Biochemist: The target is a uracil DNA glycosylase superfamily protein from Betaproteobacteria, possibly a single domain of it: MKFSSHFCEGHLPIAFVFSAPGEEEKRKGKPVAGESGANLEAALVHLHSAQPTLFSSLHRYDYRITNSFAEPIAVALGHGKSEADNREIQKPQNVQRVLSELEGCNLVILCGNKARVLSQAIRESGKTIIEVPHIGNKGLNSKFKISNQIRSASSFDRRQYRIKLWAEAILQAIARENAT

The starting minibinder is: METPEEEFERIGEHLASLTLDEHEEELRAAQREFEAAVSSGGSNGRERVERAERILLHYYYFEYEALDREEKRNQ

A model of the two together, with the target as the first chain:
Amino acid sequence: MKFSSHFCEGHLPIAFVFSAPGEEEKRKGKPVAGESGANLEAALVHLHSAQPTLFSSLHRYDYRITNSFAEPIAVALGHGKSEADNREIQKPQNVQRVLSELEGCNLVILCGNKARVLSQAIRESGKTIIEVPHIGNKGLNSKFKISNQIRSASSFDRRQYRIKLWAEAILQAIARENAT
Amino acid sequence: METPEEEFERIGEHLASLTLDEHEEELRAAQREFEAAVSSGGSNGRERVERAERILLHYYYFEYEALDREEKRNQ
């Protein structure tokens, strides 16, 4: 199985696209290797439960994973940067790299604003696209607000609730695609 | 009755007592139970799935912390 800090080939025809590799991905030589990776696998519990044929694996690395920008951010953009500029993402050689890495996938889940920069190119290549927020804790916290009813829940339960909402957003988008 | 915070602390203490290999073994066992619960699909399956799901989610939550501690020791 092919790995780099930004890419996992997997064997299932569903792809997740994220923003860029960070320190954990650089150190481990695998995409989504940090807290976002743990959150993704928790989300796969919900996705598998709801759609066991479509999301047939609980392991994130059975799916295709790539990033809108391939170089670890600290190497390419300097310390303190977390994402590449849209201009860098839209360079023709980078767009072609992502399209090549998505060959054989028919469903592409774009996770966060920087992945969404590629949505037009990926859609034009004939793939079904679903757009969702970041799976990192910052993105989850900003997008999925906790109501007063569950504000007193444990830190664990609040995180799992947000991850479940993230997974539900994917399932709802799939349902909308199927209703067309 | 155990509160969600008490449950989290109890499970966290158990998982912290495990070696990385033991954690992986228990994670795989939790995954197998979850898969079985999903596959069974019967009238009592929702409760089984929810219980298996909750257990499995704790293993993912603590897995990253366990790996991070081990890697920091190797610095």
């Amino acid at each position: 199985m092919k790995f780099s800090s930004h890419f996992c080939e997997g064997h299932l025809p569903i792809a997740f696209v994220f923003s860029a590799p960070g320190e954990e991905e650089k150190r481990k030589g695998k995409p989504v290797a940090g807290e976002s990776g743990a959150n993704l696998e928790a989300a796969l519990v919900h996705l598998h439960s709801a759609q066991p044929t479509l999301f047939s694996s609980l392991h994130r690395y059975d799916y295709r994973i790539t990033n809108s920008f391939a170089e670890p951010i600290a190497v390419a953009l300097g310390h303190g940067k977390s994402e590449a500029d849209n201009r860098e993402i839209q360079k023709p050689q980078n767009v072609q790299r992502v399209l090549s890495e998505l060959e054989g996938c028919n469903l592409v889940i774009l996770c966060g604003n920087k992945a969404r920069v590629l949505s037009q190119a990926i859609r034009e290549s004939g793939k079904t696209i679903i757009e969702v927020p970041h799976i990192g804790n910052k993105g989850l916290n900003s997008k999925f607000k906790i109501s007063n009813q569950i504000r007193s829940a444990s830190s664990f339960d609040r995180r799992q609730y947000r991850i479940k909402l993230w997974a539900e957003a994917i399932l709802q988008a799939i349902a909308r695609e199927n209703a067309t | 009755m155990e509160t969600p915070e008490e449950e989290f602390e109890r499970i966290g203490e158990h998982l912290a007592s495990l070696t990385l290999d033991e954690h992986e073994e228990e994670l795989r066992a939790a995954q197998r139970e979850f898969e079985a619960a999903v596959s069974s699909g019967g009238s009592n399956g929702r409760e089984r799935v929810e219980r298996a799901e909750r257990i499995l989610l704790h293993y993912y939550y603590f897995e990253y912390e366990a790996l991070d501690r081990e890697e920091k020791r190797n610095q």

Structural biologist: The structures are all computed, so every effect on binding is a prediction rather than a measurement.

Biochemist: How would you categorise the binder swap L57E: affinity-enhancing, reducing or neutral?

Structural biologist: Strongly affinity-reducing, by prediction. L57, on the binder's third helix, nestles against target A42, V45, F156 and Q160. With glutamate there, the model finds no convincing way to dock the binder. Burying a charge in this largely nonpolar patch probably costs too much. The starting design remains our template, the best so far, on which each swap is made.

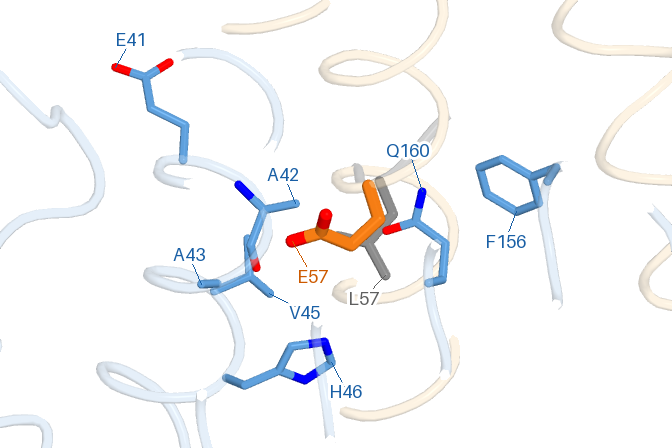
L57E laid onto the earlier design's pose near target A42, V45, F156 and Q160, with the old side chain gray, the new one orange and target residues blue. These views use one predicted model apiece and draw its polar contacts as dashes; some don't hold up in repeat predictions, and the text doesn't count them.

Biochemist: What happens to binding in the F34D/D68A variant?

Structural biologist: It likely falls sharply, so neither swap is kept. F34, on the binder's second helix, covers target V45 and L58, while D68 has no lasting contact. The variant has no reliable docking. I suspect the trade of a greasy ring for a short acid, though the pair isn't separated.

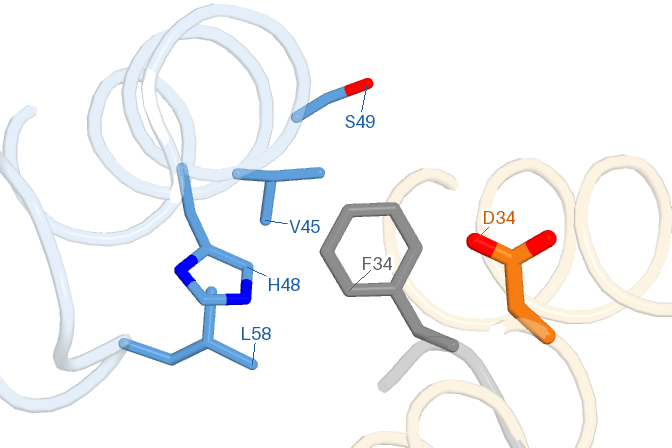
F34D laid onto the earlier design's pose, near target V45, H48 and L58.

Biochemist: Does F34I/E53K strengthen binding?

Structural biologist: No, predicted binding gets much weaker, and the template stands. Binder F34 and E53 both lean on target V45, and the variant cannot be placed with confidence. Isoleucine stays hydrophobic but lacks the ring's reach, while lysine reverses a charge. Either could be responsible.

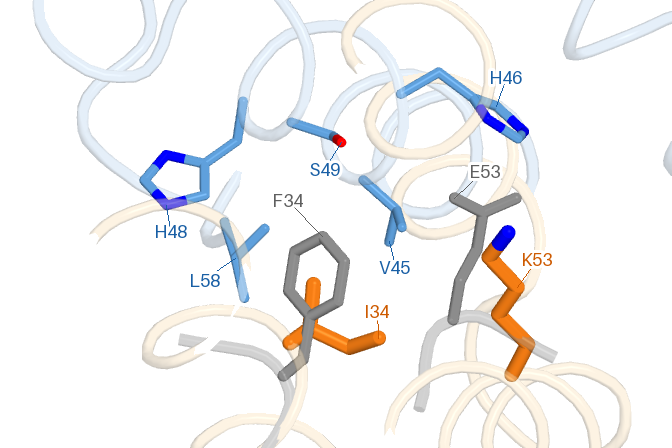
F34I/E53K laid onto the earlier design's pose, near target V45, H46 and L58.

Biochemist: Does E53H/E71Q make this a weaker binder?

Structural biologist: Yes, far weaker in the prediction, with no dependable pose, so it is dropped. Histidine changes the shape of a side chain resting on target V45. Glutamine removes the charge that lets binder E71 form salt bridges with target R27 and K28, though it also sits near the like-charged target E24. This round can't apportion the blame.

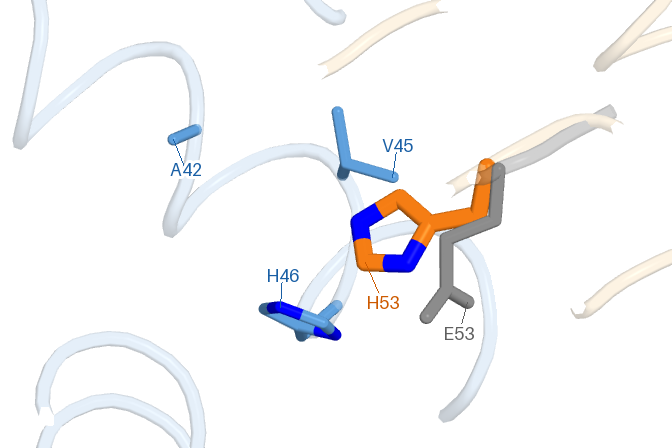
E53H laid onto the earlier design's pose, near target A42, V45 and H46.

Biochemist: Is E5K harmful or helpful?

Structural biologist: Neither, the model suggests. E5, on the binder's first helix, only grazes target S154, and lysine finds no steady partner. Elsewhere, binder V38 meets target H48, binder E53 hydrogen-bonds to target H46, and binder E71 is no longer close to target E24. Position 5 seems too peripheral for its charge to matter, and the template keeps glutamate.

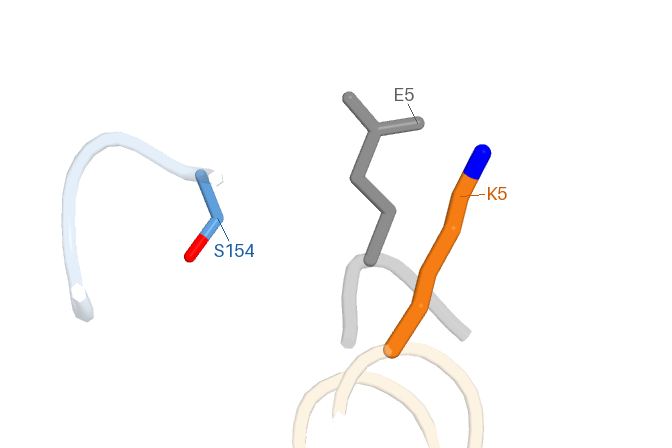
E5K beside target S154.

Biochemist: Were the binder to carry D68E/E71R, how would it fare against the template?

Structural biologist: Likely better, and it becomes the new template. Binder position 68 makes no stable contact either way. At 71, arginine avoids the repulsion from target E24, but gives up both salt bridges and sits near the positive target R27. Binder Y60 also slips off target V45. These contacts don't explain the gain, although those salt bridges appear dispensable.

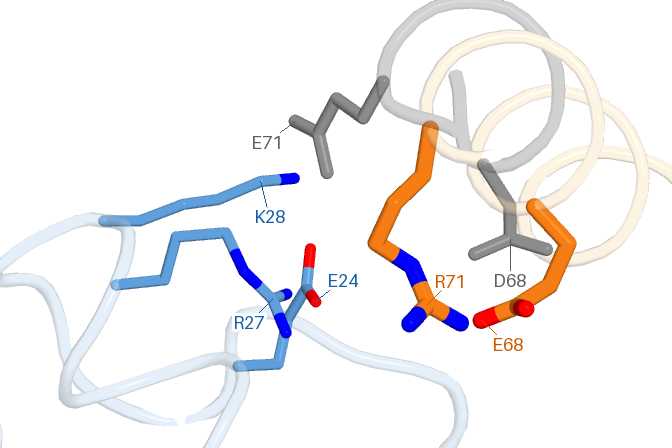
D68E/E71R, with target E24, R27 and K28.

Biochemist: Which category does E53D/L56F fall into?

Structural biologist: Predicted to be heavily affinity-reducing, so we discard it. Binder E53 and L56 both touch target V45, and no trustworthy pose survives the swaps. Aspartate keeps the charge but may fall short, while phenylalanine may crowd its neighbours.

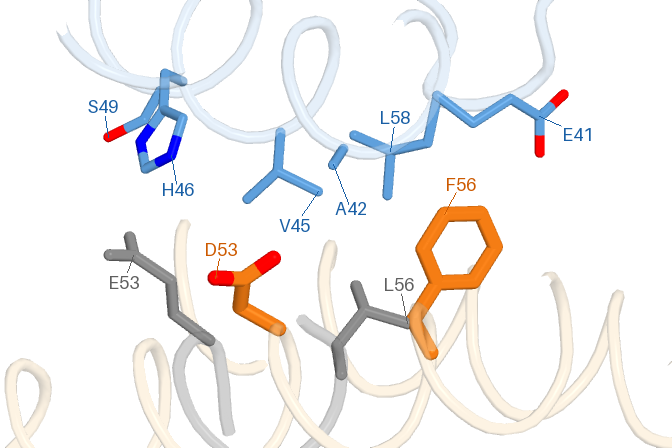
E53D/L56F, with target A42, V45 and H46.

Biochemist: What happens to binding with E35F/E53D?

Structural biologist: It is expected to drop steeply, leaving the template as it is. Binder E35 hydrogen-bonds to target H48 and lies against target L58. Phenylalanine cannot make that bond, and again the docking is uncertain. But every variant altering binder E53 so far has lost its pose, so I can't pin this on the ring.

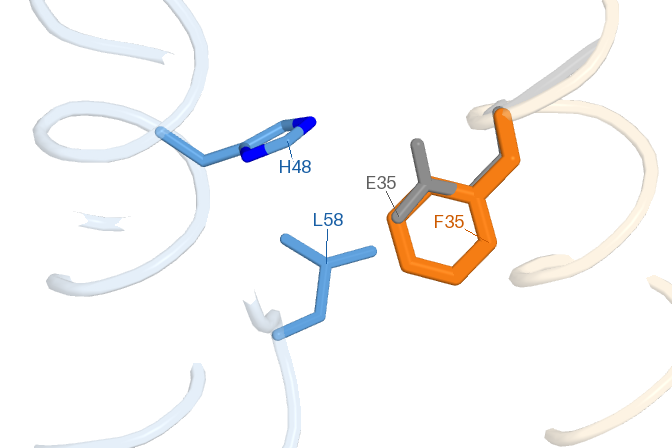
E35F laid onto the earlier design's pose, near target H48 and L58.

Biochemist: Does F8W strengthen binding?

Structural biologist: No, computed binding stays about the same, and we keep F8. That first-helix ring touches target F156, whereas tryptophan makes no consistent contact. Binder L67 picks up target E24, and binder E35 loses its hydrogen bond to target H48. Both lost contacts may be minor, or the new one may compensate.

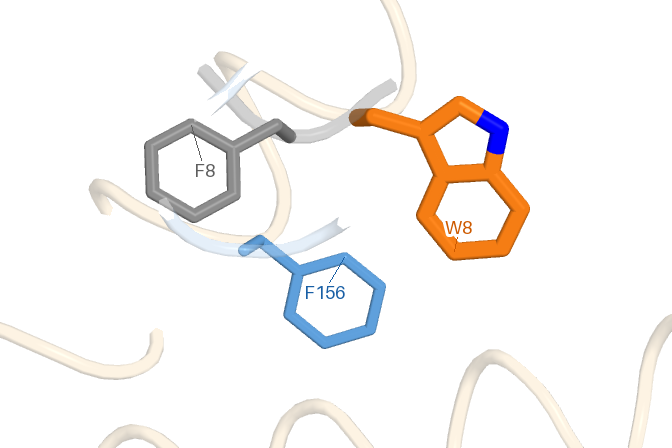
F8W beside target F156.

Biochemist: Does F34E/Y61F weaken the binder?

Structural biologist: Yes, greatly, according to the model, which cannot settle on a pose. Glutamate puts a charge where binder F34 covers target V45 and L58. Binder Y61 lies against target F156 and R159 and hydrogen-bonds to S155, a bond that phenylalanine's side chain cannot make. The repeated trouble at 34 points there, but the hydroxyl could matter too. Neither swap is retained.

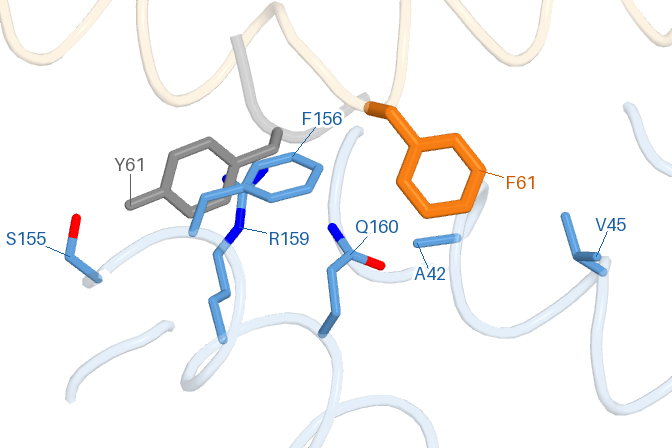
Y61F, with target S155, F156 and R159.

Biochemist: Is F34I/E53H helpful or harmful?

Structural biologist: Very harmful, by prediction, and it is set aside. Both binder positions normally contact target V45, and changing them again leaves no credible complex. Each swap has already appeared in another unsuccessful pair, which suggests this spot demands a close fit, without isolating either.

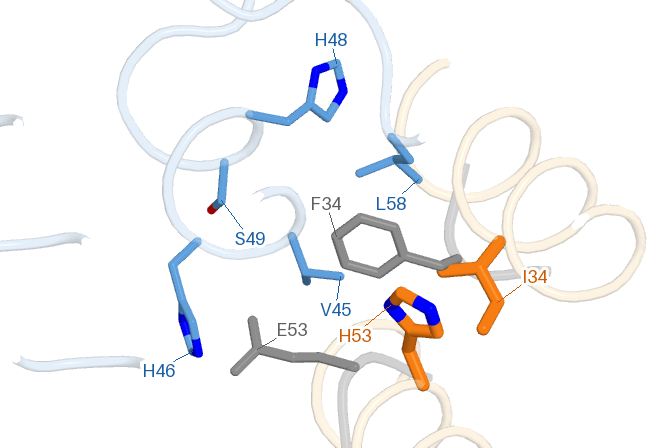
F34I/E53H, with target V45, H46 and L58.

Biochemist: How would H58N/Y60R fare relative to the template?

Structural biologist: Likely far worse, so it goes no further. Binder N58 still touches target F156, as histidine does. Binder Y60 rests on target E41 and A42, but arginine instead hydrogen-bonds to the backbone of target E41 and L58 and leans on that leucine. Binder V38 and Y64 gain contacts with target H48 and A38, respectively. Meanwhile, binder L57 leaves target F156, binder R54 loses its salt bridge to target D157, and binder E35 its bond to target H48. The new contacts seem a poor exchange for the disturbed central packing.

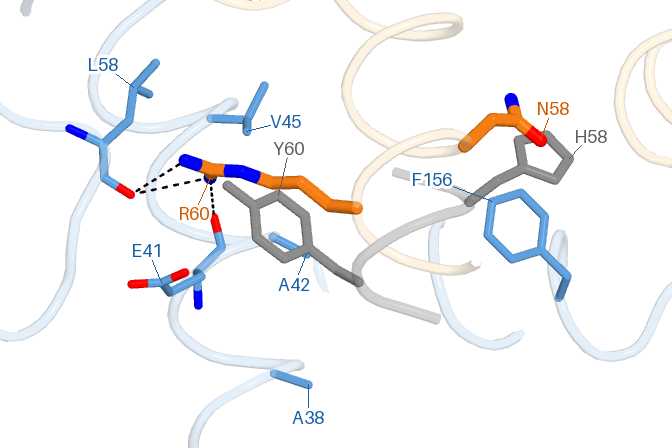
H58N/Y60R, with target E41, A42, L58 and F156.

Biochemist: How would you categorise R54F/R71W?

Structural biologist: Affinity-reducing in the model, though less severely, and the template is unchanged. Binder R54 gives up its salt bridge with target D157 for a ring that hardly reaches target F156. Binder W71 lies against target R27, replacing a like-charge encounter. That looks favorable, so the lost salt bridge is my suspect, though it isn't tested alone.

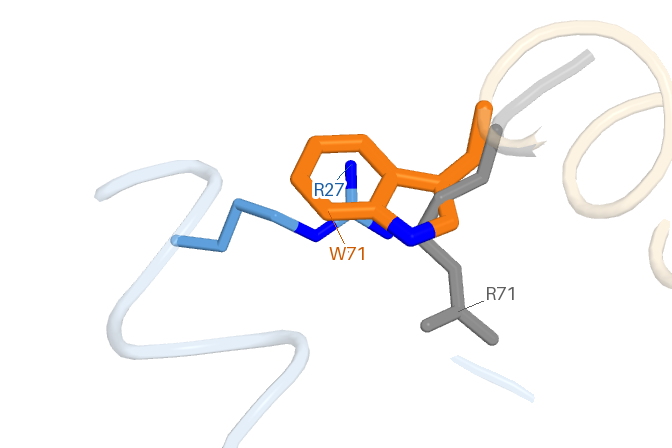
R71W beside target R27.

Biochemist: What happens to binding with Y64I?

Structural biologist: It likely goes up, and the swap joins the template. Y64, on the binder's third helix, touches target G34 and E35, while isoleucine touches only the glutamate. The binder's own E35 also loses its hydrogen bond to target H48. A compact hydrophobic side chain may sit more comfortably here, but the contacts alone don't account for the improvement.

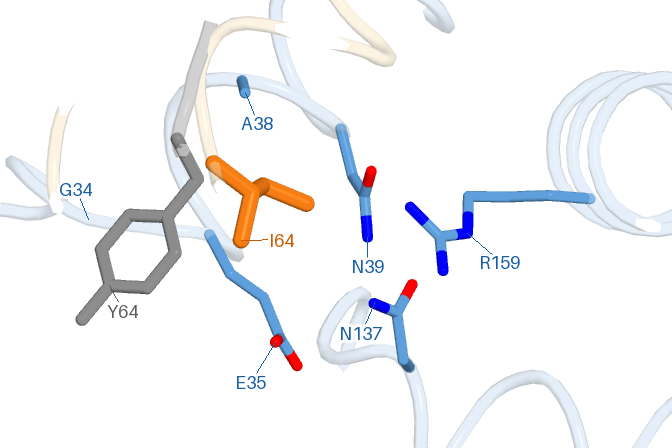
Y64I, with target G34, E35 and A38.

Biochemist: Does E35L/H58Y strengthen binding?

Structural biologist: Yes, it is predicted to, and both swaps are kept. In the template, binder E35 touches target L58 but no longer bonds to H48. Leucine packs against both, plausibly a better use of a partly nonpolar surface. Binder Y58 keeps histidine's contact with target F156 using a larger ring, and binder Y60 gains a hydrogen bond to target E41. Either swap, or both, could supply the gain.

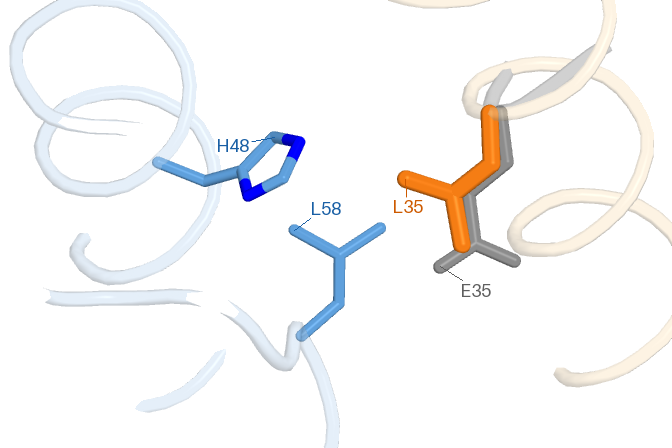
E35L, with target H48 and L58.

Biochemist: Which design is best overall?

Structural biologist: The one carrying E35L/H58Y/Y64I/D68E/E71R, predicted to bind far better than the start, with a confidently modelled interface: METPEEEFERIGEHLASLTLDEHEEELRAAQREFLAAVSSGGSNGRERVERAERILLYYYYFEIEALERERKRNQ

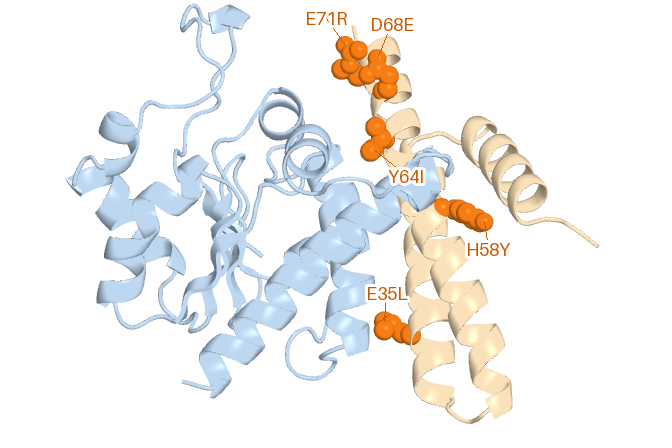
The whole final complex, with the target pale blue, the binder pale orange and side chains that differ from the start as orange spheres.

Biochemist: So what does this target want from a binder?

Structural biologist: The predictions favor hydrophobic cover over two neighbouring patches. Around target V45, H48 and L58, that means an aromatic ring at binder 34 and leucines at 35 and 56, with glutamate retained at 53. Around target A42 and F156, it means leucine at binder 57, flanked by tyrosines at 58, 60 and 61, with Y60 and Y61 hydrogen-bonding to target E41 and S155. Isoleucine is preferred to tyrosine at binder 64. Binder E68 and R71 are favored as a pair, for unclear reasons, while positions 5 and 8 tolerate the swaps tried.

The models argue against an acid at binder 57, and for caution about replacing F34, E53, R54 or Y60. Only the evidence at 57 comes from a single swap, so the other warnings are less certain.